# Mutations at the interface of a nanobody with a UPAR/Ly6 protein

The target was a UPAR/Ly6 domain-containing protein from Percomorphaceae.

Target sequence: MKTVIFALLVLLATTQSEALRCKCGGTYRNCRDPVETCYGSNQACASVIITVGSRPSYFQSCMSLLDCNKLNRPGISTARCCTTDLCNR

Starting nanobody, numbered sequentially along the chain: EVQLVESGGGLVQPGGSLRLSCAASGFTISTYLVAWFRQAPGKEREGVSGISSREDWEYYADSVKGRFTISSDNAKNTVYLQMNSLRPEDTAVYYCARVNILNLLLGSSSENDYWGKGTLVTVSS

Folding the sequences together gives this model.
């Protein structure tokens, strides 16, 4: 790993872990508060609709940006992924 | 007690076929999402396929679409994965699990999931 790339990843991780807060709610989430603080590197706020099954299900949470992007699957689920506080309306 | 027991793994040549079985006990497969995951050495576990009889749908990862077919026999409480046109990159330990759809899509697990011990599939000449 190049030193410059590593330094940038560290800066992003420290910024996101301190500041990023996301809405939390919906299916598959047991939220104590409507806002959760994200921990870890490359975190995003997610707003996800899972459209398969007899009823669509919807949830909001913290997750890694990689995981959030995996949830964009035509015919199955749609995810909006963003990296500013409470952006996952 | 919920249990999931996989069988049918083995060594197969590229282009070959293999059928995995997942015998379930302690719950009725027709009322839950039952899925296959795989984990190759040094890689993250990934969701492969899932079946929900209640919601009448099947899921396949893009890497296996058209080659793998999931099915169930509700009378035997057993889920199957038919794997055709096998490739060396399909080599992995295959796990049967009862999971929610989010965990299937992400290759993740949570406290209320149930997992089998896995069965090894090796695709090699």
């Amino acid at each position: 790993m190049k030193t410059v790339i590593f330094a940038l990843l560290v800066l992003l991780a420290t910024t996101q872990s301190e500041a990023l807060r996301c809405k939390c709610g919906g299916t598959y989430r047991n939220c104590r508060d409507p806002v959760e603080t994200c921990y870890g590197s490359n975190q995003a706020c997610a707003s996800v609709i899972i459209t398969v099954g007899s009823r669509p299900s919807y949830f909001q949470s913290c997750m890694s940006l990689l995981d959030c992007n995996k949830l964009n699957r035509p015919g199955i689920s749609t995810a909006r992924c963003c990296t500013t506080d409470l952006c996952n309306r | 007690e919920v249990q999931l027991v996989e069988s049918g793994g083995g060594l197969v040549q590229p282009g070959g076929s293999l059928r995995l079985s997942c015998a379930a006990s302690g719950f009725t497969i027709s009322t839950y999402l039952v899925a296959w995951f795989r984990q190759a050495p040094g890689k993250e576990r990934e969701g492969v396929s899932g079946i929900s009889s209640r919601e009448d749908w099947e899921y396949y990862a893009d890497s296996v679409k058209g080659r793998f077919t999931i099915s169930s026999d509700n009378a035997k409480n057993t889920v199957y994965l038919q794997m055709n046109s096998l490739r060396p990159e399909d080599t992995a330990v295959y796990y049967c699990a009862r999971v929610n759809i989010l965990n299937l899509l992400l290759g993740s697990s949570s406290e209320n999931d149930y997992w089998g011990k896995g069965t090894l599939v090796t695709v090699s000449s």

All structures were predicted, and each mutation's effect on binding was computed from them rather than measured.

## The CDR2 and CDR3 contacts

The first mutant of the binder had valine in place of Ile101 and aspartate in place of Leu102, both in CDR3. In the starting design, which served as the initial reference, Ile101 lay against target Tyr28 and Ile50, and Leu102 against target Phe59 and Leu71. Predicted affinity fell sharply, and no reliable complex emerged. Burying a charge among hydrophobic side chains was a likely cost, although the two mutations were not separated.

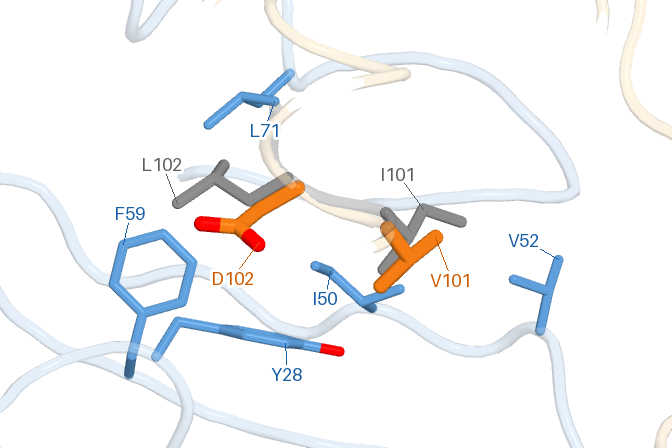
Valine in place of Ile101 and aspartate in place of Leu102, overlaid on the reference pose, with old side chains gray, new ones orange and target residues, including Tyr28, Ile50, Phe59 and Leu71, blue. The close-ups each come from a single predicted structure, whose polar contacts are dashed; the text goes by what most predictions agree on, which may be fewer bonds.

In CDR2, aspartate was put in place of Tyr59, which hydrogen-bonded to target Arg73 and rested on target Ile76. The calculation strongly disfavored this mutant and could not place it with confidence. Aspartate can pair with arginine, but it probably lacked the reach and nonpolar surface of tyrosine.

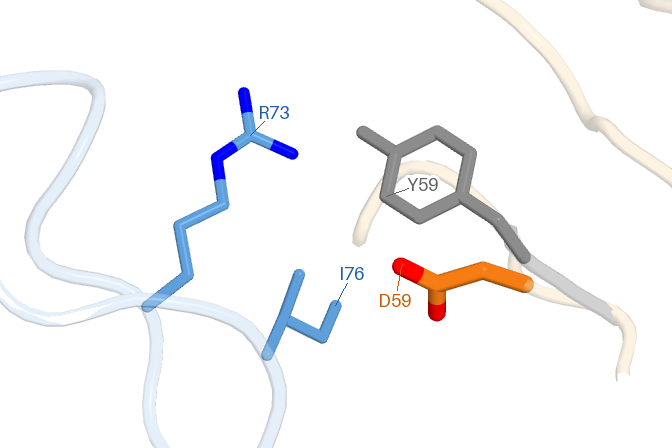
Aspartate in place of Tyr59, overlaid on the reference pose beside target Arg73 and Ile76.

The next mutant combined aspartate in place of Glu55, leucine in place of Tyr59, tryptophan in place of Leu102 and glutamine in place of Leu106. Besides the contacts of Tyr59 and Leu102, this involved those of Glu55 with target Gly53 and of Leu106 with the target's helical Asp67, Lys70 and Leu71. Computed binding went far down, leaving the pose uncertain. Loss of the tyrosine hydroxyl, crowding at 102 and polarity at 106 could each have contributed.

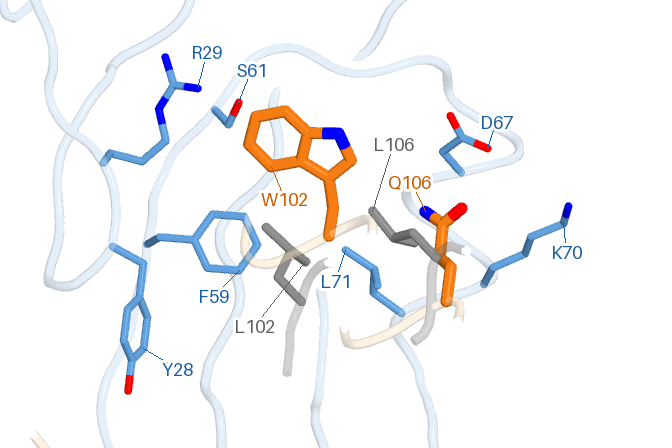
Tryptophan in place of Leu102 and glutamine in place of Leu106, near target Tyr28, Phe59, Asp67, Lys70 and Leu71.

Histidine in place of Tyr59 offered a different ring to target Arg73 and Ile76. The result was a large predicted loss, with no dependable binding mode. An aromatic ring was apparently not sufficient, perhaps because histidine is shorter and less hydrophobic than tyrosine.

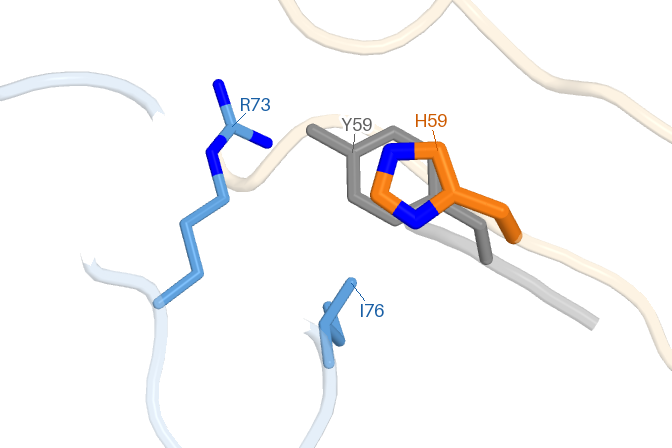
Histidine in place of Tyr59, with target Arg73 and Ile76.

Another mutant carried asparagine in place of Glu55, isoleucine in place of Asn100, asparagine in place of Ile101 and alanine in place of Leu102. Glu55 had touched target Gly53, while the CDR3 residues together covered target Tyr28, Ile50, Phe59 and Leu71. Predicted affinity dropped steeply, and the complex was poorly defined. A polar residue at 101 and a very small one at 102 plausibly left too little to cover this hydrophobic patch.

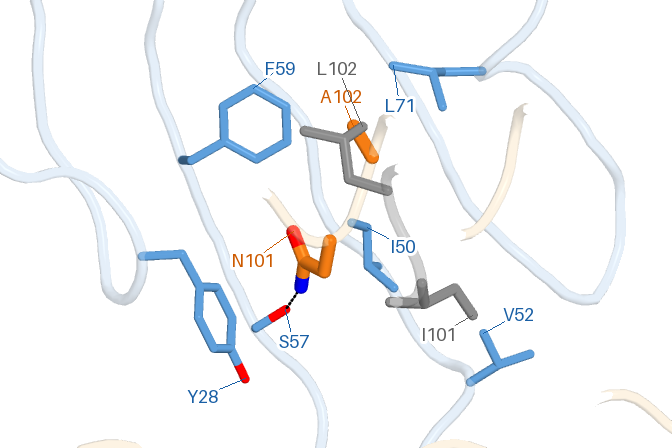
Asparagine in place of Ile101 and alanine in place of Leu102, near target Tyr28, Ile50, Phe59 and Leu71.

Lysine was then tested in place of Leu106, the neighbor of target Asp67, Lys70 and Leu71. It was heavily disfavored by the calculation, which gave no trustworthy pose. Any attraction to target Asp67 may have been outweighed by repulsion from target Lys70 and poorer nonpolar packing.

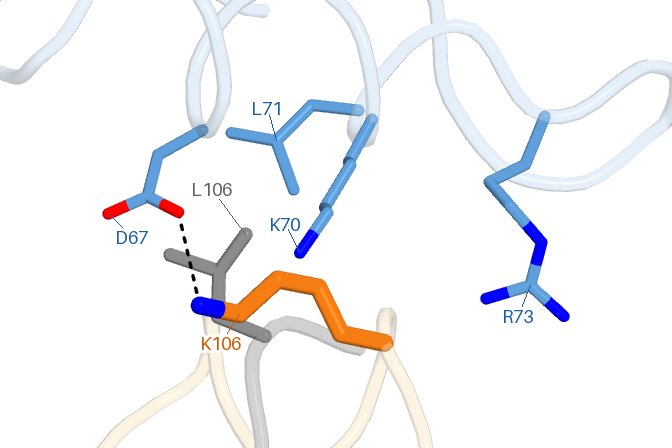
Lysine in place of Leu106, with target Asp67, Lys70, Leu71 and Arg73.

## The target's Tyr28, Ile50 and Phe59 patch and its surroundings

Threonine in place of Val99 was paired with valine in place of Leu102. Val99 had no consistent contact with the target, whereas Leu102 met target Phe59 and Leu71. Predicted affinity rose, and this mutant became the reference. Val102 kept target Phe59 but exchanged Leu71 for Tyr28 and Ile50, and binder Ile101 now reached target Ile76. The shorter, β-branched valine probably fitted the patch better. Thr99 made no steady contact either, but an effect on loop shape could not be excluded.

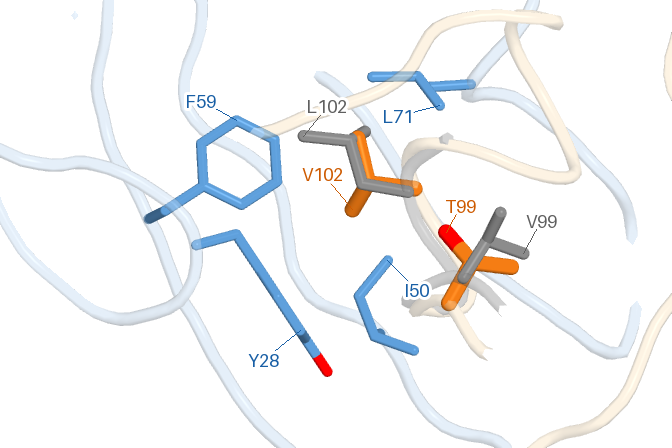
Valine in place of Leu102 and threonine in place of Val99, with target Tyr28, Ile50, Phe59 and Leu71.

On this background came arginine in place of Glu55, lysine in place of Tyr59, leucine in place of Asn100 and tyrosine in place of Val102. The old CDR2 residues had contacted target Gly53, Arg73 and Ile76, and the CDR3 pair target Tyr28, Ile50 and Phe59. A large predicted loss followed, without a credible pose. Lysine may have repelled target Arg73, and tyrosine may have been too bulky for the space valine filled.

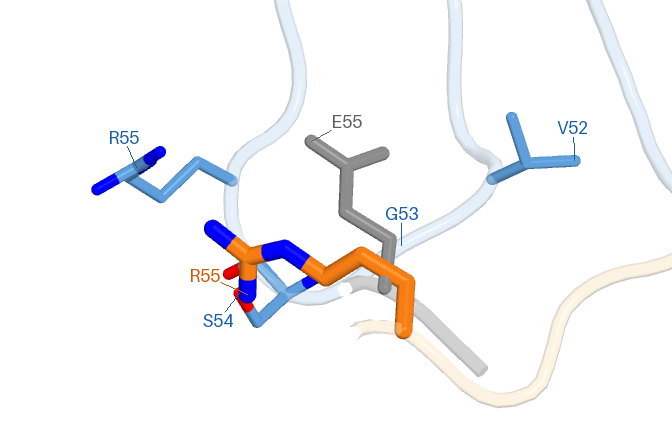
Arginine in place of Glu55, overlaid on the reference pose beside target Val52, Gly53, Ser54 and Arg55.

A mutant confined to CDR3 had leucine in place of Asn100, valine in place of Ile101, isoleucine in place of Val102 and glutamine in place of Leu105. Binder residues 100 to 102 had covered target Tyr28, Ile50, Phe59 and Ile76, and Leu105 sat among target Leu71, Arg73 and Ile76. Computed binding went down markedly, and the binder's position was unresolved. The polar glutamine at a largely nonpolar site was one possible cause among several.

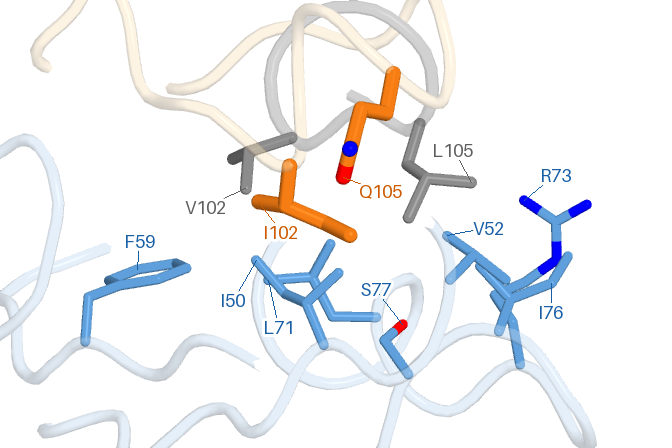
Isoleucine in place of Val102 and glutamine in place of Leu105, near target Ile50, Phe59, Leu71, Arg73 and Ile76.

## The target's helix and adjoining loop

Aspartate in place of Leu105, on its own, changed the side chain facing target Leu71, Arg73 and Ile76. Predicted affinity fell far below that of the reference. The binder adopted a different pose, in which Asp105 hydrogen-bonded to target Tyr28 and Ser57 and lay against target Tyr28 and Ile50. This suggested that the original site accommodated a carboxylate poorly, despite the nearby arginine.

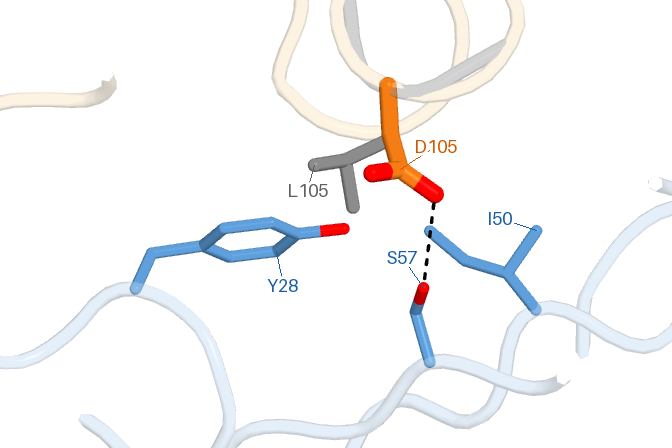
Aspartate in place of Leu105, with the reference binder overlaid on the mutant's pose near target Tyr28, Ile50 and Ser57.

Histidine in place of Tyr59 was next combined with leucine in place of both Ile101 and Val102 and threonine in place of Leu105. The replaced residues had spanned the target from Tyr28, Ile50 and Phe59 to Leu71, Arg73 and Ile76. The calculation strongly disfavored the combination and settled on no clear complex. Because the histidine had already been costly alone, little could be inferred about the CDR3 mutations.

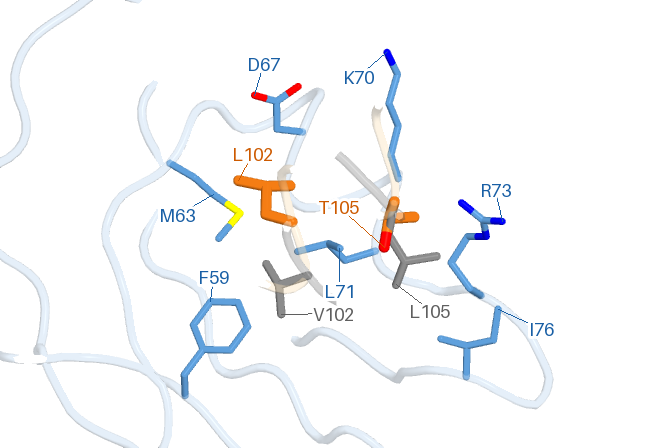
Leucine in place of Val102 and threonine in place of Leu105, near target Phe59, Leu71, Arg73 and Ile76.

Phenylalanine in place of Leu106 introduced a ring where leucine had met target Asp67, Lys70 and Leu71. The predicted loss was again large, and no contacts could be assigned with confidence. Hydrophobicity alone seemed insufficient here, since a broad, rigid ring may fit the helix surface less well than a branched aliphatic chain.

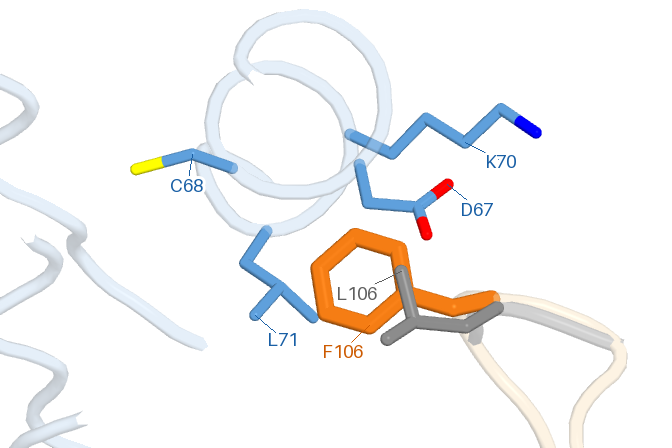
Phenylalanine in place of Leu106, overlaid on the reference pose beside target Asp67, Cys68, Lys70 and Leu71.

## The target's Val52 and Arg73 loops

Phenylalanine in place of Trp57 was tested together with serine in place of Asn100. Trp57, in CDR2, had leaned on target Val52, and Asn100 on target Tyr28. Computed binding went down. Both new residues kept those partners, and Phe57 also touched target Ile76, so the contacts did not explain the decline.

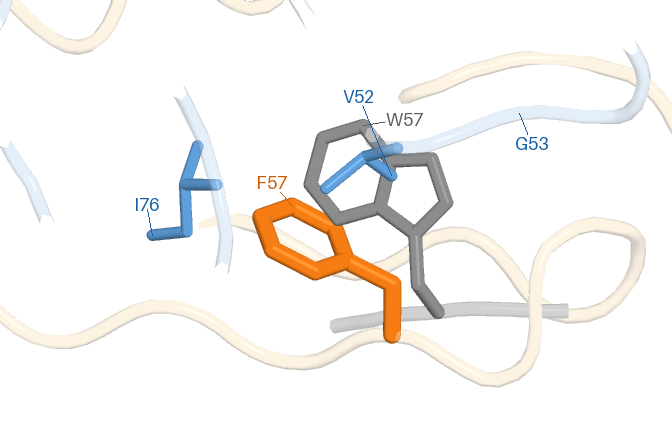
Phenylalanine in place of Trp57, with target Val52, Gly53 and Ile76.

Isoleucine in place of Leu105 moved the branch point of the side chain lying against target Leu71, Arg73 and Ile76. This gave a predicted gain and joined Thr99 and Val102 in the reference. Ile105 contacted target Lys70, Leu71 and Arg73, and the binder's framework residue Asp62 formed a new salt bridge with target Arg73. The altered shape may have allowed a small adjustment of the interface while preserving its nonpolar character.

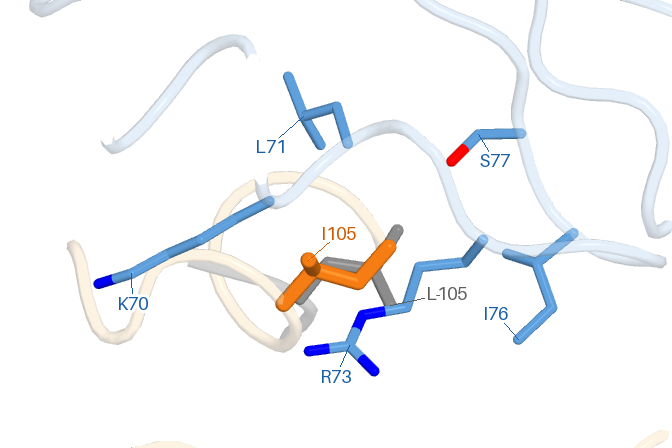
Isoleucine in place of Leu105, with target Lys70, Leu71, Arg73, Ile76 and Ser77.

The following mutant had aspartate in place of Ser52 and isoleucine in place of each of Glu55, Trp57 and Leu106. Ser52 had no consistent target contact, Glu55 and Trp57 touched target Gly53 and Val52 respectively, and Leu106 lay on the target helix. The calculation favored this mutant, and all four mutations passed into the reference.

Ile55 hydrogen-bonded through its backbone to target Ser54, Ile57 stayed on target Val52, and Asp52 had no steady partner. Ile106 retained the helix contacts and added a backbone hydrogen bond to target Lys70. Elsewhere, the hydrogen bond from binder Tyr59 to target Arg73, seen in earlier references, was regained. Binder Ile101 traded target Ile76 for Tyr28 and Val52, while binder Ile105 lost touch with target Lys70 and Arg73. The new backbone bonds suggested better seating of both binder loops, but no single mutation could be credited.

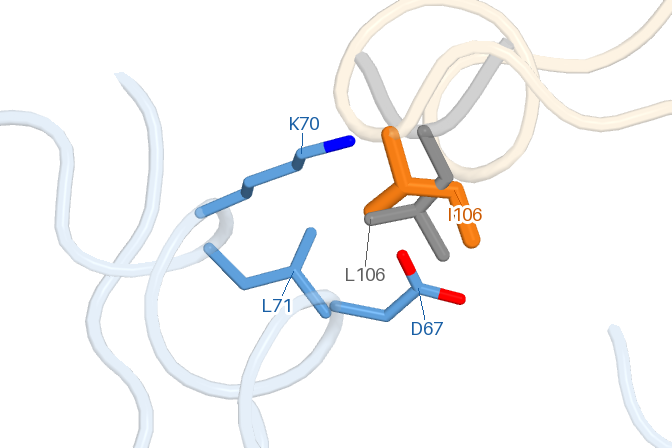
Isoleucine in place of Leu106, with target Asp67, Lys70 and Leu71.

Arginine was then put in place of Ile57, which rested on target Val52. Predicted affinity fell sharply. Arg57 hydrogen-bonded to target Tyr28 and to the backbone of target Val52 and Arg55, and it lay along target Val52 and Gly53. However, binder Ile101 lost target Val52, and binder Val102 lost target Ile50. The added polar contacts apparently did not repay the disturbed hydrophobic packing.

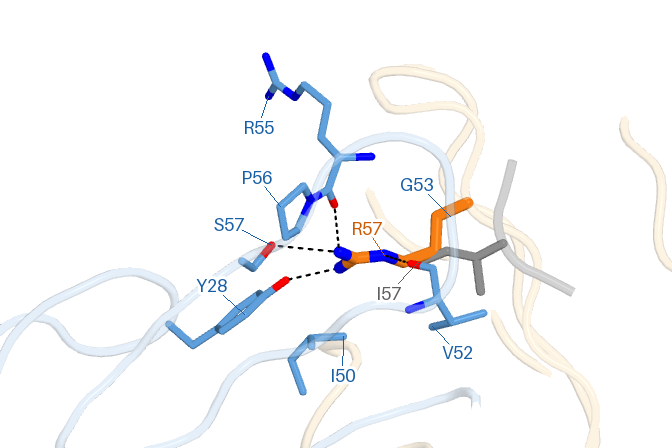
Arginine in place of Ile57, near target Tyr28, Ile50, Val52, Gly53 and Arg55.

## The whole interface

The best design carried Asp52, Ile55, Ile57, Thr99, Val102, Ile105 and Ile106. Its predicted affinity was far above that of the starting nanobody, and its interface was modelled with confidence.

Best design: EVQLVESGGGLVQPGGSLRLSCAASGFTISTYLVAWFRQAPGKEREGVSGIDSRIDIEYYADSVKGRFTISSDNAKNTVYLQMNSLRPEDTAVYYCARTNIVNLIIGSSSENDYWGKGTLVTVSS

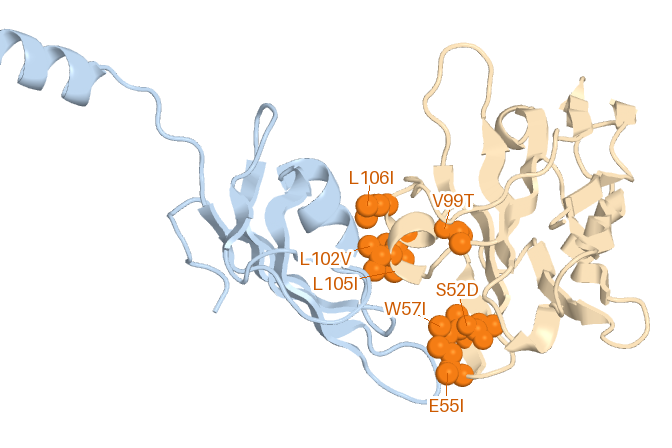
The whole final complex, with the target pale blue, the binder pale orange and side chains that differ from the start as orange spheres.

The predictions favored compact, β-branched hydrophobic side chains in the binder's CDR3. Ile101 and Val102 covered the target patch of Tyr28, Ile50, Val52 and Phe59, with binder Asn100 also against target Tyr28. Ile105 met target Leu71 and Ile76, and Ile106 lay on the target helix at Asp67, Lys70 and Leu71. Of the retained mutations, only isoleucine at 105 was favored in isolation.

Outside CDR3, the predictions favored keeping tyrosine at binder position 59, against target Arg73 and Ile76. Target Arg73 also engaged the binder's Asp62 side chain and Tyr60 backbone, although the like-charged binder Lys65 lay close by. The target's Val52 loop was best served by a nonpolar residue at binder position 57 and by backbone hydrogen bonding from position 55 to target Ser54, which binder Asp56 also touched.

The single mutations disfavored by the calculation were aspartate or histidine at binder position 59, arginine at 57, aspartate at 105, and lysine or phenylalanine at 106. Charged, very small or aromatic residues at 102 appeared only in disfavored combinations, so the evidence against them was weaker. Overall, the predictions favored closely fitting aliphatic side chains at the nonpolar contacts and argued against adding charge there, even beside an oppositely charged target residue.